Mutating a nanobody against a HalOD1 output domain

The target was the HalOD1 output domain-containing protein from Natronomonas salina.

Target sequence: MGSETLQEHGSTESVVVTILSEIAQREGDPPEELSPPLYDVIDPDVLETLFSNPSYSASRDTITLEFTYLDYRIAVRGPDDIEISAV

Starting nanobody, numbered sequentially along the chain: QVQLVESGGGLVQAGGSLRLSCAASGRTDSINNIGWFRQAPGKEREFVAAINWRGPVRYYADSVKGRFTISRDNAKNTVYLQMNSLKPEDTAVYYCAALLNPGLNPVEESAYDYWGQGTQVTVSS

This is the structural model for those sequences.
């Protein structure tokens, strides 16, 4: 099997991937086994469009997006500013 | 066709509170998000907060986070903006607006299809 090559730079995982990975770790499950899936709660494209665009983070007023998923409160202000806490 | 009517504006002293209401009528089943925007004299209209019409997501501008809370009452087709700890800088005409296309960004003024007439909020020092 292959090894991965992690070259990127400053590579910032997507907001969606970060949320799912963190919650999966806290639940003790693989991300693909989280139920219900994240897209039942929030459209992942909204998160990616709002926060993953580099020009967004470089140029604007901060917006906080809040929602609850799997009894976690999730507050997102940008790709590097995601707060997850148990409800 | 959606109609929106704001209410609850008025004059309040700094540090006080107001609750704005946005009552929606018409084809309300078409609404995806309701947003609040405000415009102070001589300034461009700016985003304040938004809420999914049927989902759990809320959006806040940083300038109001922690002071304003957006909520809804599905039975009354009404969205509320609870404004606490008001400052003179919050003085503006507040508009609610309806976004119908779920593919558009709720924080962008240009994404909204229908607008209310606005309600004045004045915060005296």

All structures and binding effects described here came from computer predictions, not from measurements.

The first candidate was N105L, in CDR3, where the binder's Asn105 only grazed the target's Leu50. Predicted affinity rose sharply, and this became the incumbent. The leucine lay against the target's Val46, Thr49, Leu50 and Tyr56, probably covering a largely nonpolar helical patch that suited an amide poorly. Elsewhere, the binder's Tyr59, Val107 and Glu108 gained contacts with the target's Val46, Arg60 and Tyr56, respectively.

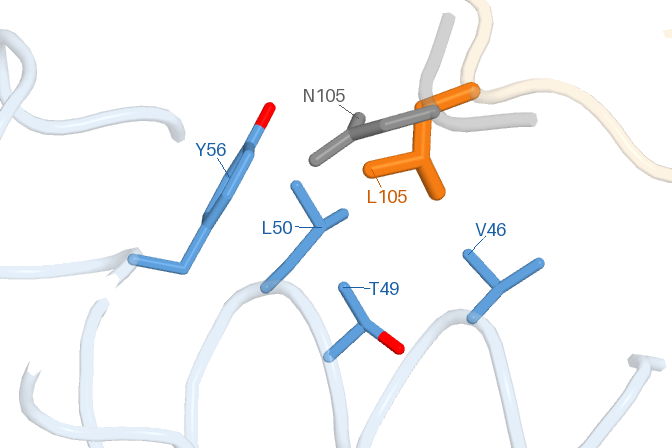
N105L beside the target's Val46, Thr49, Leu50 and Tyr56, with the old side chain gray, the new one orange and target residues blue. These views use one predicted model apiece and draw its polar contacts as dashes; the discussion ignores those that don't recur across predictions.

G55P replaced a CDR2 glycine that had no stable contact with the target. It was predicted to be neutral and was not kept. The new proline reached the target's Val41 while the binder's Pro56 let go of it, apparently an even trade.

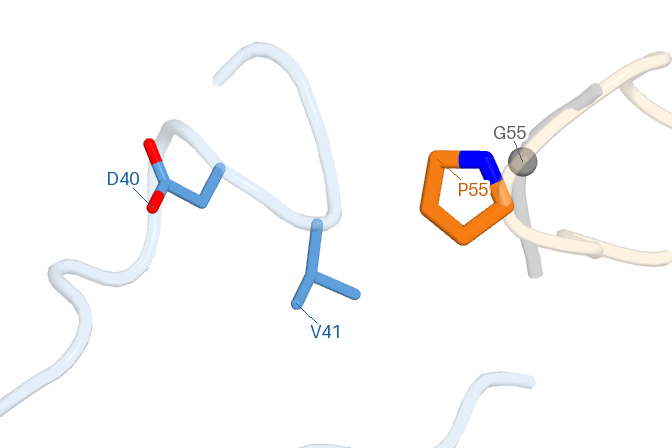
G55P with the target's Asp40 and Val41.

Next came V57F, at a CDR2 valine nestled against the target's Ile42 and Leu65. The candidate ranked far lower than the incumbent. The ring added contacts with the target's Val46 and Phe67, but the binder's Leu105 lost Val46, suggesting that the extra bulk disturbed neighboring packing.

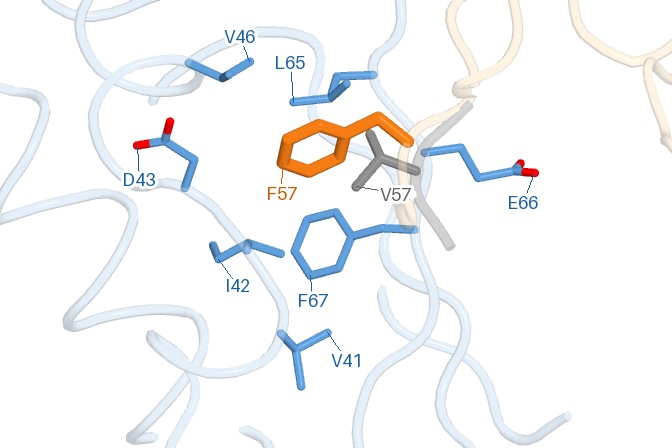
V57F among the target's Ile42, Val46, Leu65 and Phe67.

R54H+R58K+L105S changed the binder's Arg54, which had no lasting contact, Arg58, which hydrogen-bonded backbone to backbone with the target's Glu66, and Leu105 on the helical patch. The result was a poorer predicted binder. Lys58 kept the backbone bond and His54 stayed unengaged, but Ser105 left the patch and the binder's Glu108 lost its hydrogen bond to the target's Tyr56. Losing the leucine was the likeliest cause, though it was not isolated.

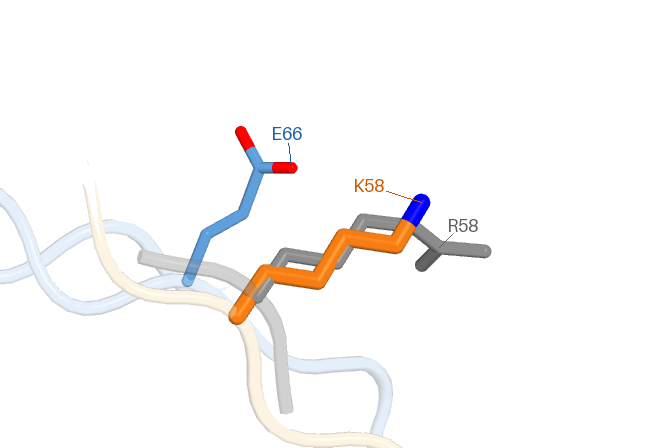
R58K next to the target's Glu66.

V57I added a single carbon to the valine touching the target's Ile42 and Leu65. Predicted affinity fell steeply. Isoleucine kept those partners, yet the binder's Tyr59 and Leu105 both lost the target's Val46. Even a small enlargement here seemed to unsettle the fit.

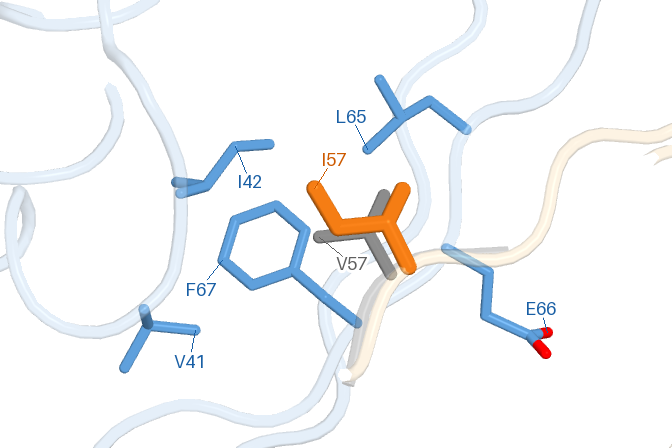
V57I with the target's Ile42, Leu65 and Phe67.

R58P put proline where the binder's Arg58 paired its backbone with the target's Glu66. This was predicted to be strongly deleterious, and the complex could not be modelled reliably. Proline lacks an amide hydrogen and restricts the backbone, so it plausibly broke the pairing with the target's strand.

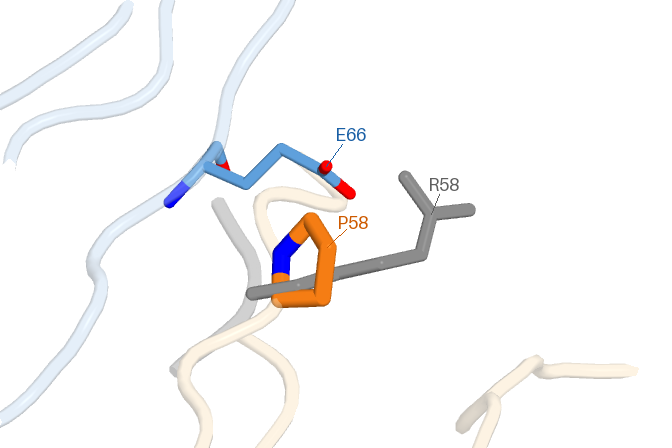
R58P, laid onto the earlier design's pose, near the target's Glu66.

With Y59D, aspartate replaced a CDR2 tyrosine resting on the target's Val46, Leu50, Ile63 and Leu65. It ranked much lower. The nanobody was modelled in a different pose, with Asp59 forming a salt bridge to the target's Arg26 and touching Ser85. Burying a charge among the original hydrophobic partners was presumably too costly.

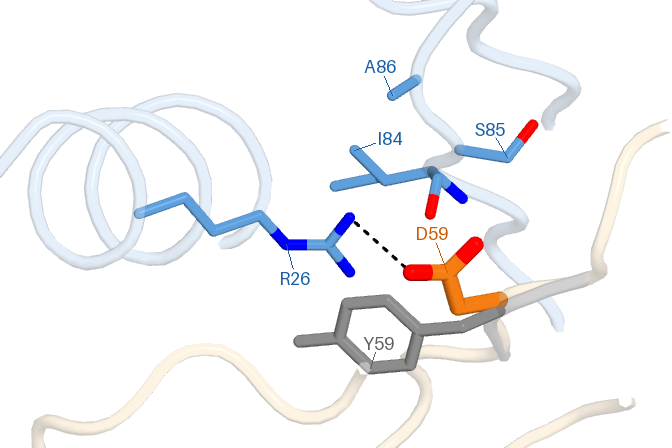
Y59D with the target's Arg26 and Ser85, the old binder laid onto the new pose.

N33T+V57I+R58T combined a mutation at the binder's unengaged CDR1 Asn33 with mutations at Val57, against the target's Ile42 and Leu65, and Arg58, bonded to its Glu66. The combination was predicted to be deleterious. The new residues kept the same contacts, but the binder's Tyr59 again lost the target's Val46. That pointed toward V57I, although the contacts did not explain why the drop was milder than with that mutation alone.

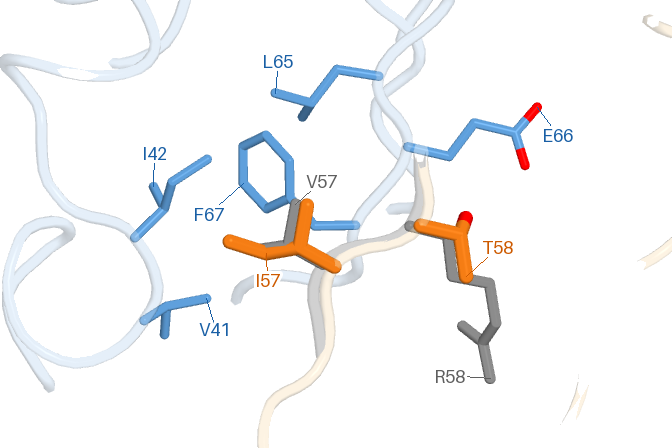
V57I+R58T near the target's Ile42, Leu65 and Glu66.

V57L offered another shape in place of the valine beside the target's Ile42 and Leu65. It was a poorer predicted binder, despite also reaching the target's Val46 and Phe67. With phenylalanine, isoleucine and leucine all ranking below valine, the site appeared to have little spare room.

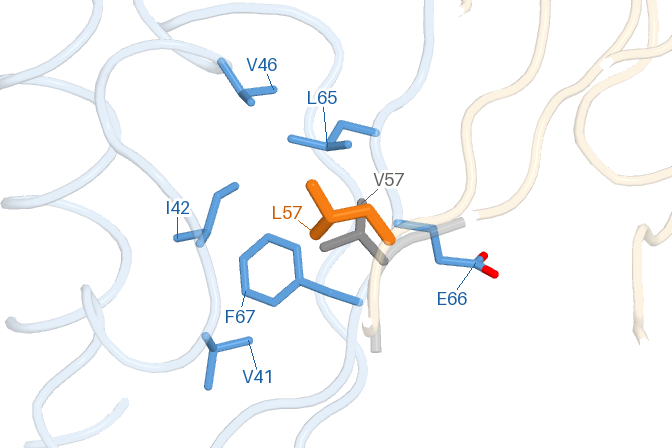
V57L among the target's Ile42, Val46, Leu65 and Phe67.

W53R swapped out a CDR2 tryptophan that had no persistent target contact. Predicted affinity was essentially unchanged, and the incumbent stayed. Arg53 was equally unengaged, which likely explained the tolerance. Nearby, the binder's Arg54 gained a hydrogen bond to the backbone of the target's Tyr39, while its Pro56 lost the target's Val41.

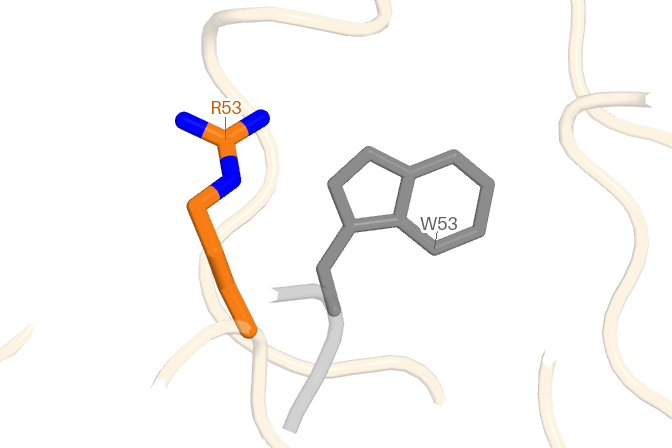
W53R, with no target residue close enough to be drawn.

R58W returned to the binder's arginine whose backbone bonded to the target's Glu66. The candidate ranked higher and became the incumbent, now carrying N105L+R58W. Tryptophan preserved the bond and laid its side chain against the target's Glu66 and Phe67, while the binder's Pro56 gained a backbone hydrogen bond to the target's Thr68. The broad ring probably added buried surface and helped extend the strand pairing.

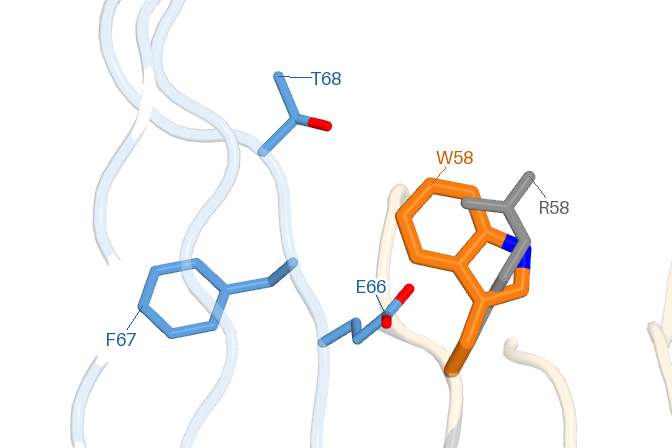
R58W alongside the target's Glu66, Phe67 and Thr68.

G55P was then tried on this background, again replacing a glycine without stable contacts. It ranked about level and was set aside. Pro55 took over the target's Val41, perhaps just offsetting the losses: the binder's Pro56 gave up the target's Val41 and Thr68, and its Val57 lost the target's Phe67.

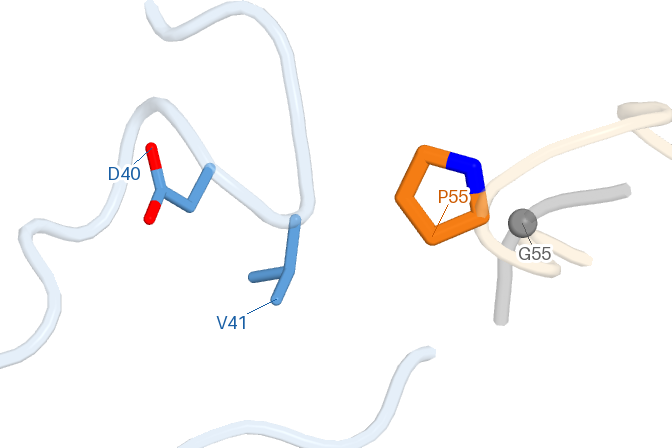
G55P on the Trp58 background, with the target's Asp40 and Val41.

N33A+W53L+G55P altered the binder's Asn33, Trp53 and Gly55, none of which held a stable target contact. Predicted affinity rose, and all three mutations joined the incumbent. The contact changes matched those of G55P alone, with Ala33 and Leu53 remaining unengaged, so they did not explain the gain. An effect on loop shape was possible, but no single mutation could be credited.

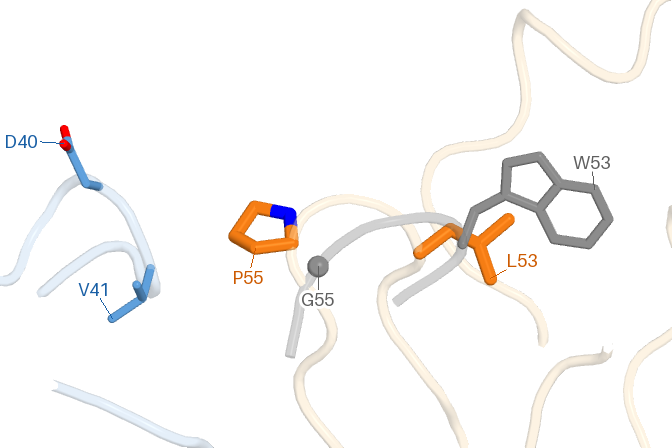
G55P+W53L near the target's Asp40 and Val41.

P55K+P56S+Y59I replaced the binder's Pro55 on the target's Val41, Pro56 at the edge of Phe67, and Tyr59 on Val46, Leu50 and Leu65. This was a much poorer predicted binder. Lys55 hydrogen-bonded to the backbone of the target's Tyr39 and Asp40, and Ser56 made only glancing contacts. Ile59 touched the target's Ile63 and Leu65 but no longer reached the helix. The shorter reach may have mattered, as may the flexibility from removing both prolines.

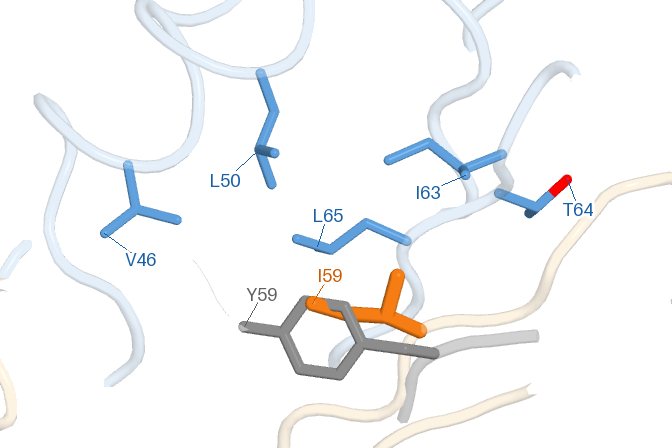
Y59I with the target's Val46, Leu50, Ile63 and Leu65.

In W58G+L105I+V107L, the binder positions changed were Trp58 on the target's Glu66 and Phe67, Leu105 on the helical patch, and Val107 on the target's Arg60 and Ile63. Predicted affinity dropped heavily. Gly58 kept only the backbone bond, Ile105 traded its packing for a backbone hydrogen bond to the target's Tyr56, and Leu107 retained only Ile63. The binder's Glu108 also lost its hydrogen bond to the target's Tyr56 and its salt bridge to Arg60. Any of these losses could have contributed.

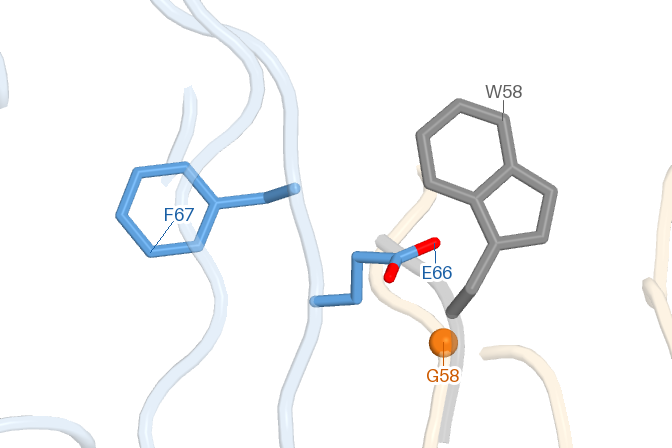
W58G beside the target's Glu66 and Phe67.

Y59N placed a small amide where the binder's tyrosine spanned the target's Val46, Leu50 and Leu65. It ranked far below the incumbent, and no dependable binding arrangement emerged. Since a neutral residue fared badly too, the trouble with aspartate probably went beyond charge to the missing ring.

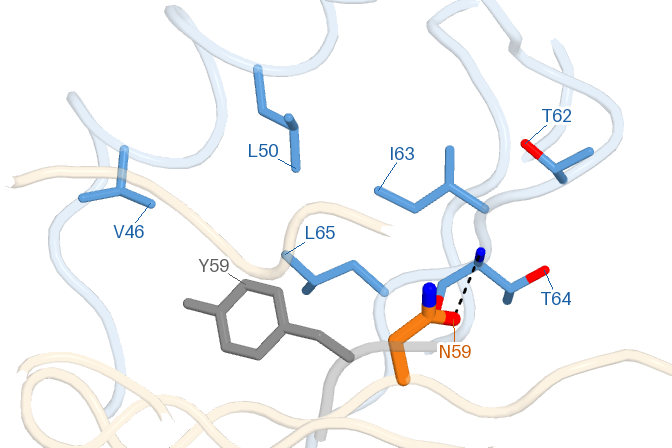
Y59N with the target's Val46, Leu50 and Leu65.

V107A trimmed the CDR3 valine that sat against the target's Arg60 and Ile63. The mutation was predicted to be highly deleterious. Alanine scarcely reached either residue, and although the binder's Tyr59 picked up Ile63, the missing methyl groups likely left a poorly filled gap.

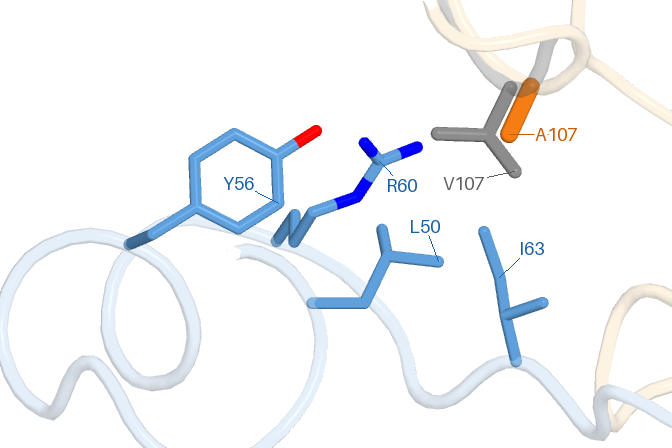
V107A near the target's Arg60 and Ile63.

P56T+V57A+L105R changed the binder's Pro56, which skimmed the target's Phe67, along with Val57 on Ile42 and Leu65, and Leu105 on Val46, Leu50 and Tyr56. The candidate was a far poorer predicted binder. All three replacements made only faint contact, and the binder's Glu108 lost its hydrogen bond to the target's Tyr56. Alanine was plausibly too small and arginine too polar, though their effects could not be separated.

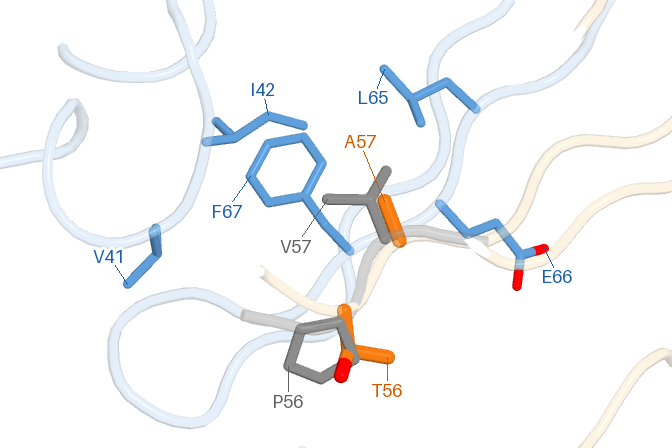
V57A+P56T with the target's Ile42, Leu65 and Phe67.

Y59S+V107I+E108Y replaced the binder's Tyr59 on the target's Val46, Leu50 and Leu65, Val107 on Arg60 and Ile63, and Glu108, which bonded to Tyr56 and Arg60. It ranked much lower. Ile107 touched the target's Leu50 and Ile63, but Ser59 and Tyr108 hardly engaged. Losing the ring at 59 fitted the earlier results, and the vanished polar bonds may have added to the cost.

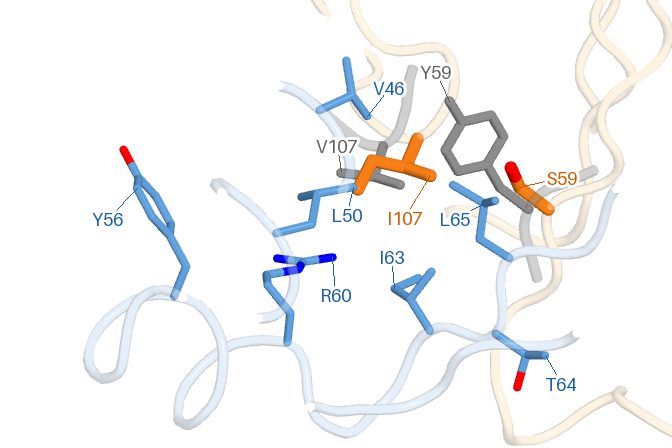
V107I+Y59S among the target's Val46, Leu50, Arg60, Ile63 and Leu65.

The best design overall was therefore N33A+W53L+G55P+R58W+N105L. It ranked far higher than the start, with a confidently predicted interface.

Final sequence: QVQLVESGGGLVQAGGSLRLSCAASGRTDSINAIGWFRQAPGKEREFVAAINLRPPVWYYADSVKGRFTISRDNAKNTVYLQMNSLKPEDTAVYYCAALLNPGLLPVEESAYDYWGQGTQVTVSS

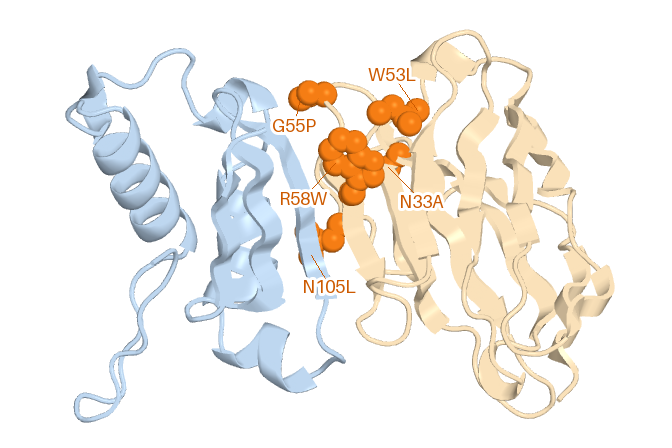
The final complex, with the target pale blue, the binder pale orange and side chains that differ from the start as orange spheres.

For this target, the predictions favored backbone pairing along its strand, with the binder's Trp58, Tyr60 and Asp62 bonded to the target's Glu66, Thr64 and Thr62. Binder position 58 did best with a large aromatic side chain and an intact backbone amide, so proline should be avoided there. The binder's framework also supplied Phe47 against the target's Ile63, and salt bridges from Asp62 and Lys65 to the target's Arg77 and Glu66, though none of these was varied.

Beside that strand, the predictions favored closely fitted hydrophobic side chains on the binder: tyrosine at 59 bridging the target's helix and strand, leucine at 105 over the target's Val46, Leu50 and Tyr56, and valine at both 57 and 107. Glu108 looked worth keeping for its bonds to the target's Tyr56 and Arg60, though it was never mutated alone. They disfavored anything bulkier than valine at 57, small polar residues at 59 or 105, and alanine at 107, even when such a mutation brought new contacts. Binder positions 33, 53 and 55 left more freedom.